# Designing a minibinder against a protein-tyrosine-phosphatase

The target is a protein-tyrosine-phosphatase from Pseudomonadota.

Target sequence: MKTPFRILCVCMSNVCRSPTAEAILHQLIEQNGLADRIEVCSAGTHGYRVGEACDSNSQRVARVKGYDLSQIRARRIGWQDLDYFDLILAMDRTNLYNLRRMATEEQLMRIRLVMDYARRFTEDEVPDPYLTLGGRFELVLDMIEDAVSGLVDELTRQLEPATSKTFESQKWIPQR

Starting binder sequence: NDLTEEEKKEIKELMEEVLDKAEEKAKNEGLSFDDANQMIDDFAEELRKKFPNITHRDLGKVMHVAIVRLNKILDEHQ

All structures and outcomes here come from computational prediction, not from laboratory measurement.

## Helices 2 and 3 against target H46, Y48 and R101

Step 1 makes the binder substitutions I40Y/V68T, and predicted affinity is much lower. Y40 in helix 2 rests against target H46, as isoleucine does, while T68 in helix 3 gives up a faint contact with target T94. Binder N37 also loses its hydrogen bond to target H46, and the backbone of binder N71 switches from target R101 to Y97. The bulky ring may disturb its neighbours, but either substitution could be responsible.

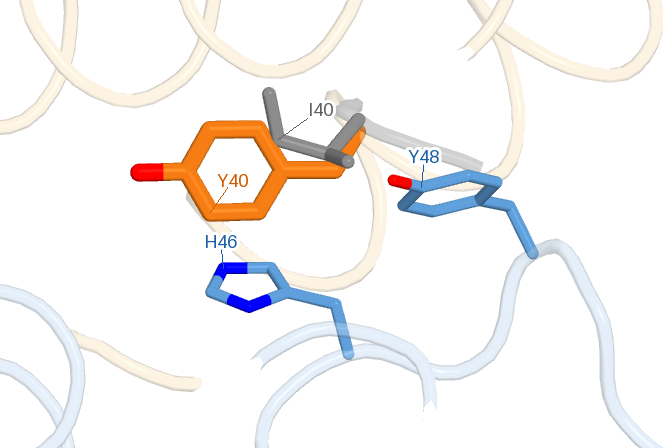
I40Y beside target H46 and Y48, with the old side chain gray, the new one orange and target residues blue. These views use one predicted model apiece and draw its polar contacts as dashes; some don't hold up in repeat predictions, and the text doesn't count them.

Step 2, N71M in helix 3, gives a far lower predicted affinity. Asparagine hydrogen-bonds to target N98 and, through its backbone, to target R101. Methionine, longer and nonpolar, makes neither bond and engages target Y97 instead, apparently a poor exchange.

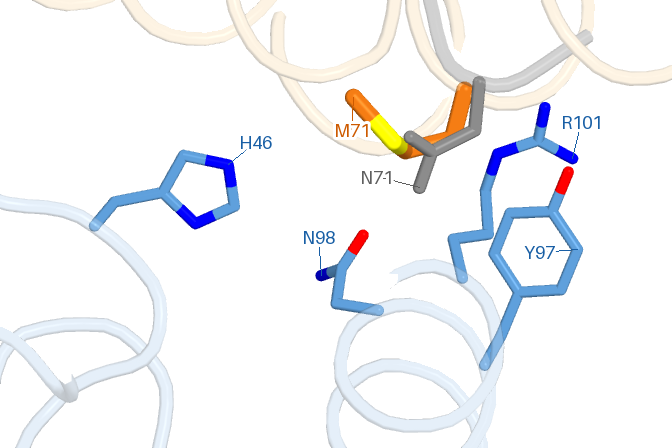
N71M with target H46, Y97, N98 and R101.

With A44P in step 3, predicted affinity falls steeply. Binder A44 lies against target Y48, whereas the proline variant cannot be placed on the target with confidence. Proline lacks a backbone NH and probably distorts helix 2.

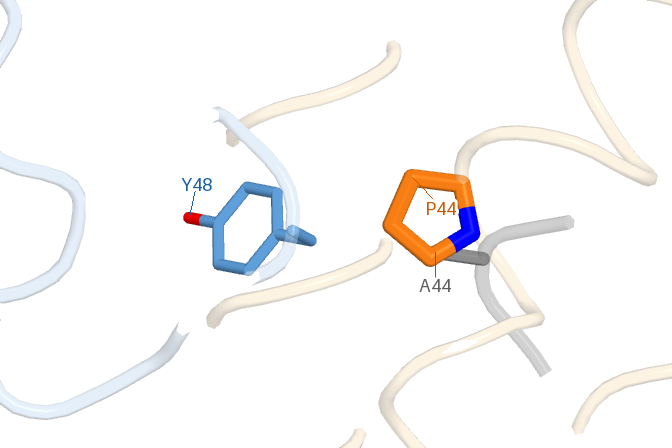
A44P next to target Y48.

Step 4 introduces H64F/D75A, and predicted affinity is again much lower. In helix 3, F64 keeps the histidine's contact with target L131 and adds target M12. A75, however, cannot form the aspartate's salt bridge to target R101 and only grazes target Y97. Losing that charge pair is a plausible cause, although the phenylalanine may contribute.

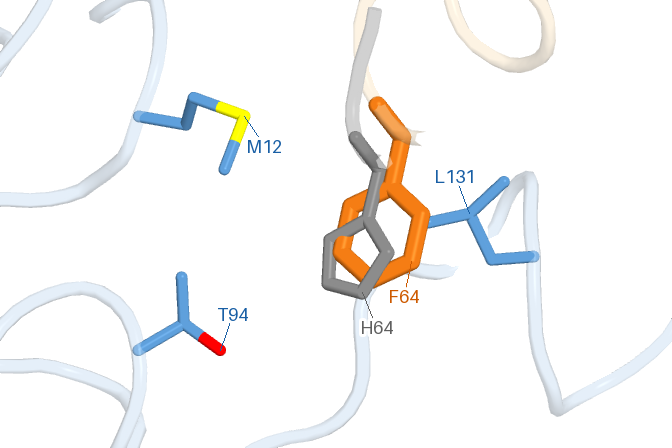
H64F among target M12, T94 and L131.

Predicted affinity is far lower for R48I/H56Y in step 5. Binder R48, despite lying near the like charge of target R49, forms a salt bridge with target E52 and a hydrogen bond to the backbone of target Y48. Isoleucine finds no lasting partner. Y56 in helix 3 retains the backbone bond to target R49 and lies against target V15, R49, D55 and Y130. This broader packing may fail to repay the arginine's loss, or may itself be unfavorable.

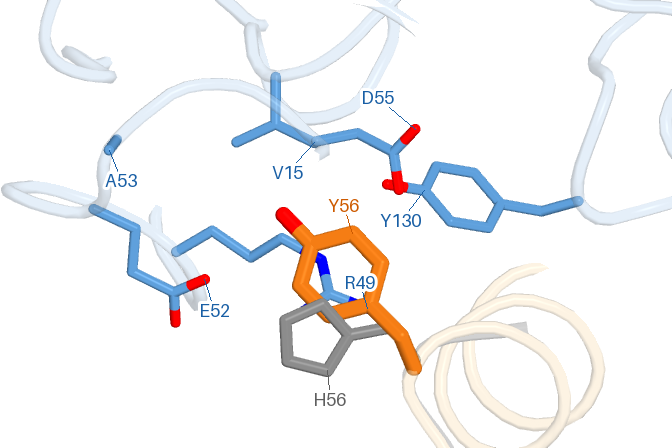
H56Y with target V15, R49, E52, A53, D55 and Y130.

## The target helix carrying N98 and R101

Step 6 tests F33L/N71M, which sharply lowers predicted affinity. L33 in helix 2 preserves the phenylalanine's contacts with target R101 and M102 and adds target W79. M71 touches target Y97 and R101 but lacks the asparagine's hydrogen bonds. Since N71M is costly alone, this says little about leucine.

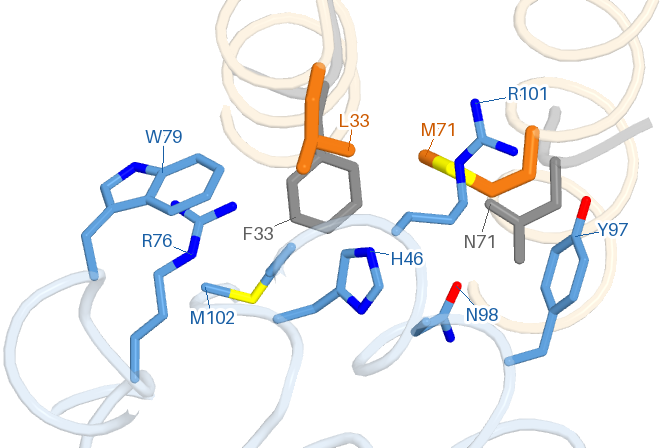
F33L/N71M with target H46, R76, W79, Y97, N98, R101 and M102.

In step 7, N71Q also leaves predicted affinity much lower. Glutamine keeps the hydrogen bond to target N98 and leans on target Y97, but the backbone bond to target R101 disappears. An amide is therefore not enough. Both glutamine and methionine are longer than asparagine, suggesting that this site needs a short reach.

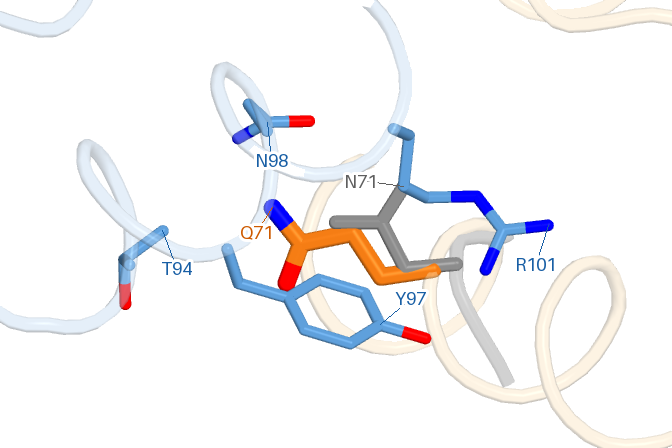
N71Q near target T94, Y97, N98 and R101.

## The target loop from H46 to R49

Step 8 makes H56S, and predicted affinity is higher, so this becomes the working design. Serine and histidine make the same backbone hydrogen bond to target R49, and the contacts do not explain the gain. A small side chain may simply sit more easily beside this loop.

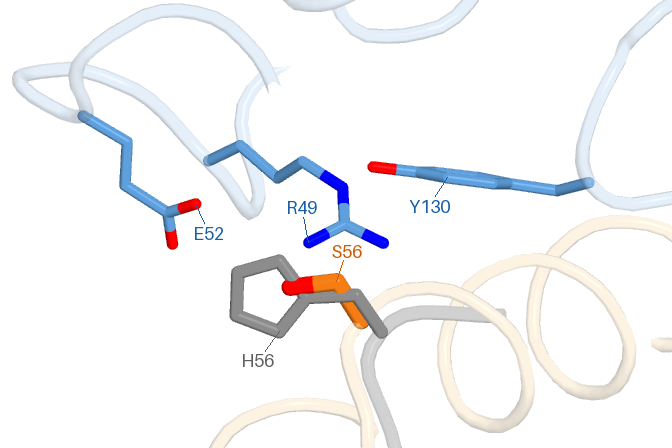
H56S beside target R49, E52 and Y130.

N37D/K61Q, in step 9, leaves predicted affinity about the same. In helix 2, D37 replaces the asparagine's hydrogen bond to target H46 with salt bridges to target R76 and R101. In helix 3, Q61 stays against target L131 and adds a bond to the backbone of target Y130. Meanwhile, binder D75 loses its salt bridge to target R101, and binder F33 and L74 lose some packing. Gains and losses may cancel, and the pair is not kept.

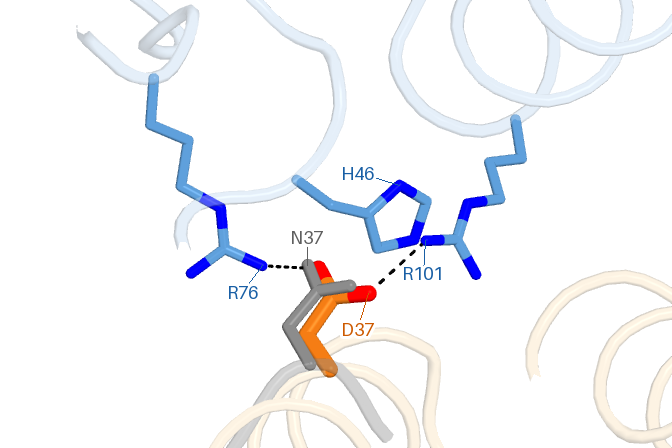
N37D with target H46, R76 and R101.

For N37D/N71M in step 10, predicted affinity is far below that of the working design. D37 pairs with target R76 but gives up the bond to target H46. M71 keeps the contact with target Y97 that N71 now makes, while losing the bonds to target N98 and R101. The methionine is the likely liability, given step 2.

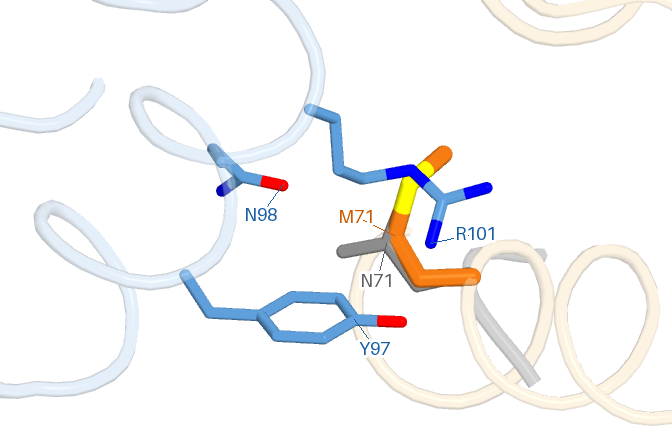
N71M alongside target Y97, N98 and R101.

Step 11 combines I40L/N71M, and predicted affinity drops heavily. In the working design, I40 only brushes target H46 and Y48, while N71 bonds to target N98 and R101. The variant has no reliably modelled position on the target, so its contacts cannot be read and the leucine cannot be judged separately.

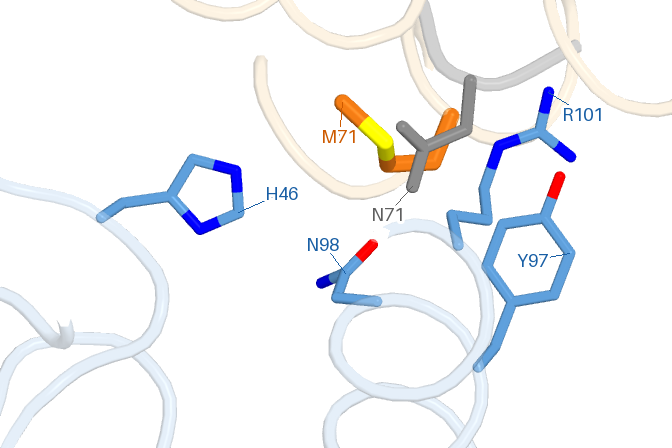
N71M shown with target H46, Y97, N98 and R101.

Step 12 brings N37D/D41V and a higher predicted affinity, and both substitutions join the working design. D37 lies against target H46, forms a salt bridge with target R76 and hydrogen-bonds to the backbone of target G47. V41, one helical turn along, trades the aspartate's bond to the backbone of target Y48 for packing on target G47. Binder D34 and F33 also gain contacts with target R76.

Acidic side chains suit this arginine, and removing the charge at binder position 41 may help D37 settle beside the loop. Neither substitution is tested alone, however, so the credit belongs to the pair.

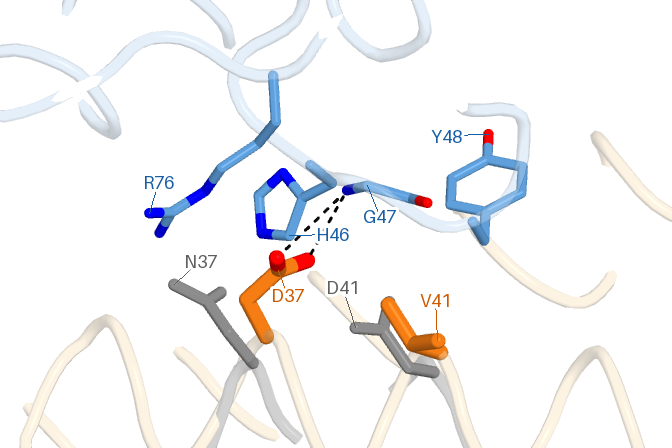
N37D/D41V with target H46, G47, Y48 and R76.

With I40W/M63I in step 13, predicted affinity is lower. Binder I40 now rests on target Y48, but tryptophan only skims that residue and target H46. I63 in helix 3 maintains the methionine's contact with target Y48. Binder A44 loses its contact with the same tyrosine, and binder S56 its bond to target R49. The large indole may displace the loop, though the branched I63 could share the blame.

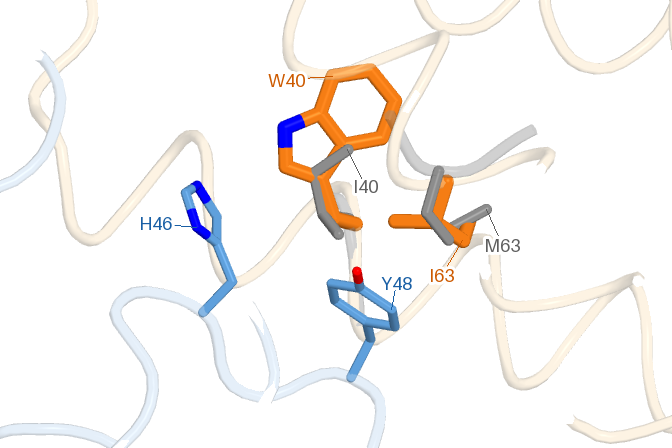
W40 and I63, from I40W/M63I, near target H46 and Y48.

Step 14, V41Q, makes no appreciable difference to predicted affinity, and valine stays. Both side chains lie against target G47, so this contact does not seem to require a hydrophobic residue. Elsewhere, binder F33 loses touch with target R76 and binder R57 loses its bond to target P129, without evident cost.

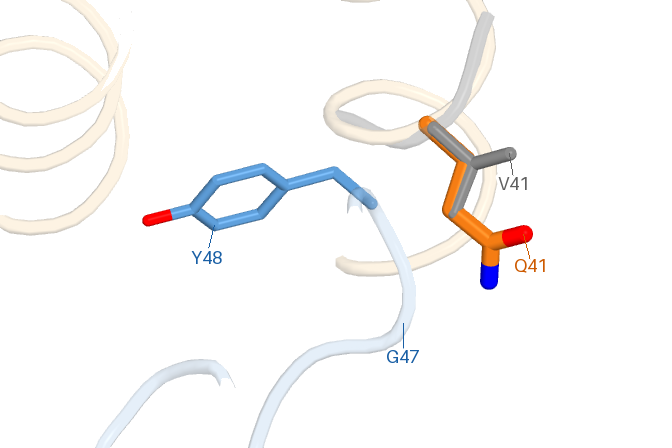
V41Q beside target G47 and Y48.

## The flanks near target W79 and Y130

Predicted affinity holds steady with F33Y in step 15. Tyrosine keeps the phenylalanine's contacts with target R76, R101 and M102, gives up target H46 and N98, and reaches target W79. It also hydrogen-bonds to the backbone of target T45. That bond may only repay the cost of taking a hydroxyl out of water, and the working design retains F33.

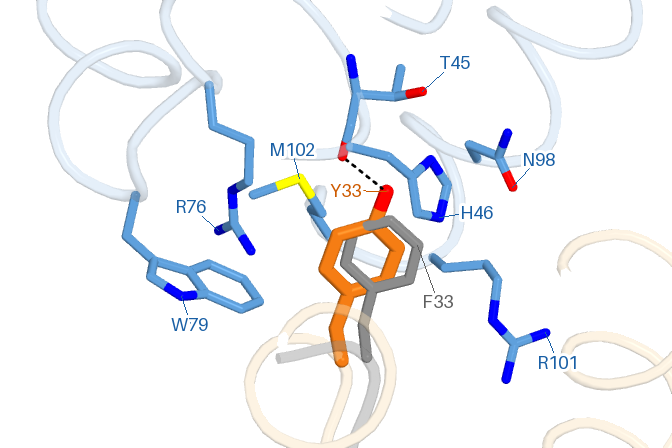
F33Y among target T45, H46, R76, W79, N98, R101 and M102.

Step 16 makes R57F in helix 3, with predicted affinity essentially unchanged. Phenylalanine lies on target Y130, as arginine does, but cannot bond to the backbone of target P129. Binder S56 gains hydrogen bonds to target R49 and Y130, while binder A44 and K61 lose packing. A positive charge appears dispensable here, but the substitution is not carried forward.

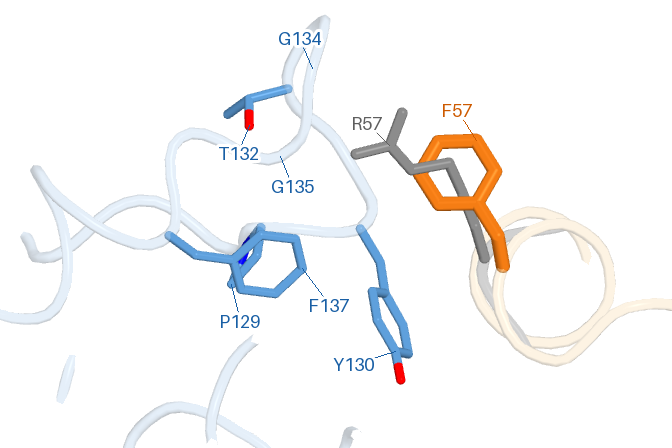
R57F with target P129, Y130, T132, G134, G135 and F137.

## What the target wants from a binder

The best design carries N37D/D41V/H56S. Its interface is modelled with confidence, and its predicted affinity is much higher than that of the starting binder.

Final binder sequence: NDLTEEEKKEIKELMEEVLDKAEEKAKNEGLSFDDADQMIVDFAEELRKKFPNITSRDLGKVMHVAIVRLNKILDEHQ

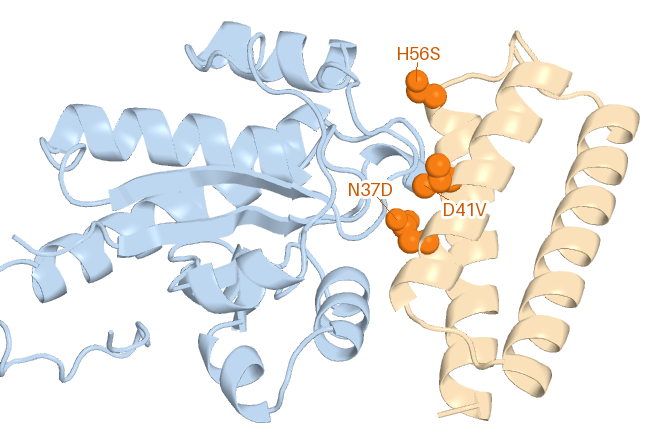
The final complex, with the target pale blue, the binder pale orange and side chains that differ from the start as orange spheres.

On binder helix 2, the predictions favor an aromatic ring at position 33 against target R101 and M102, and aspartates at 34 and 37 facing target R76. D37 succeeds alongside an uncharged residue at 41, where valine and glutamine serve about equally. Binder I40 and A44, with M63 from helix 3, lie against target Y48.

On helix 3, the predictions favor a small serine at 56 and, most clearly, asparagine at 71 beside target N98 and R101. Position 57 accepts arginine or phenylalanine against target Y130. Binder K61 and H64 cover target L131, and binder I67 meets target M12 and H46.

The changes to avoid, by these predictions, are proline at binder position 44 and the longer methionine or glutamine at 71. Large aromatics at 40 also look unfavorable, as does removing the salt bridges from binder R48 to target E52 and binder D75 to target R101, although that evidence comes only from paired substitutions.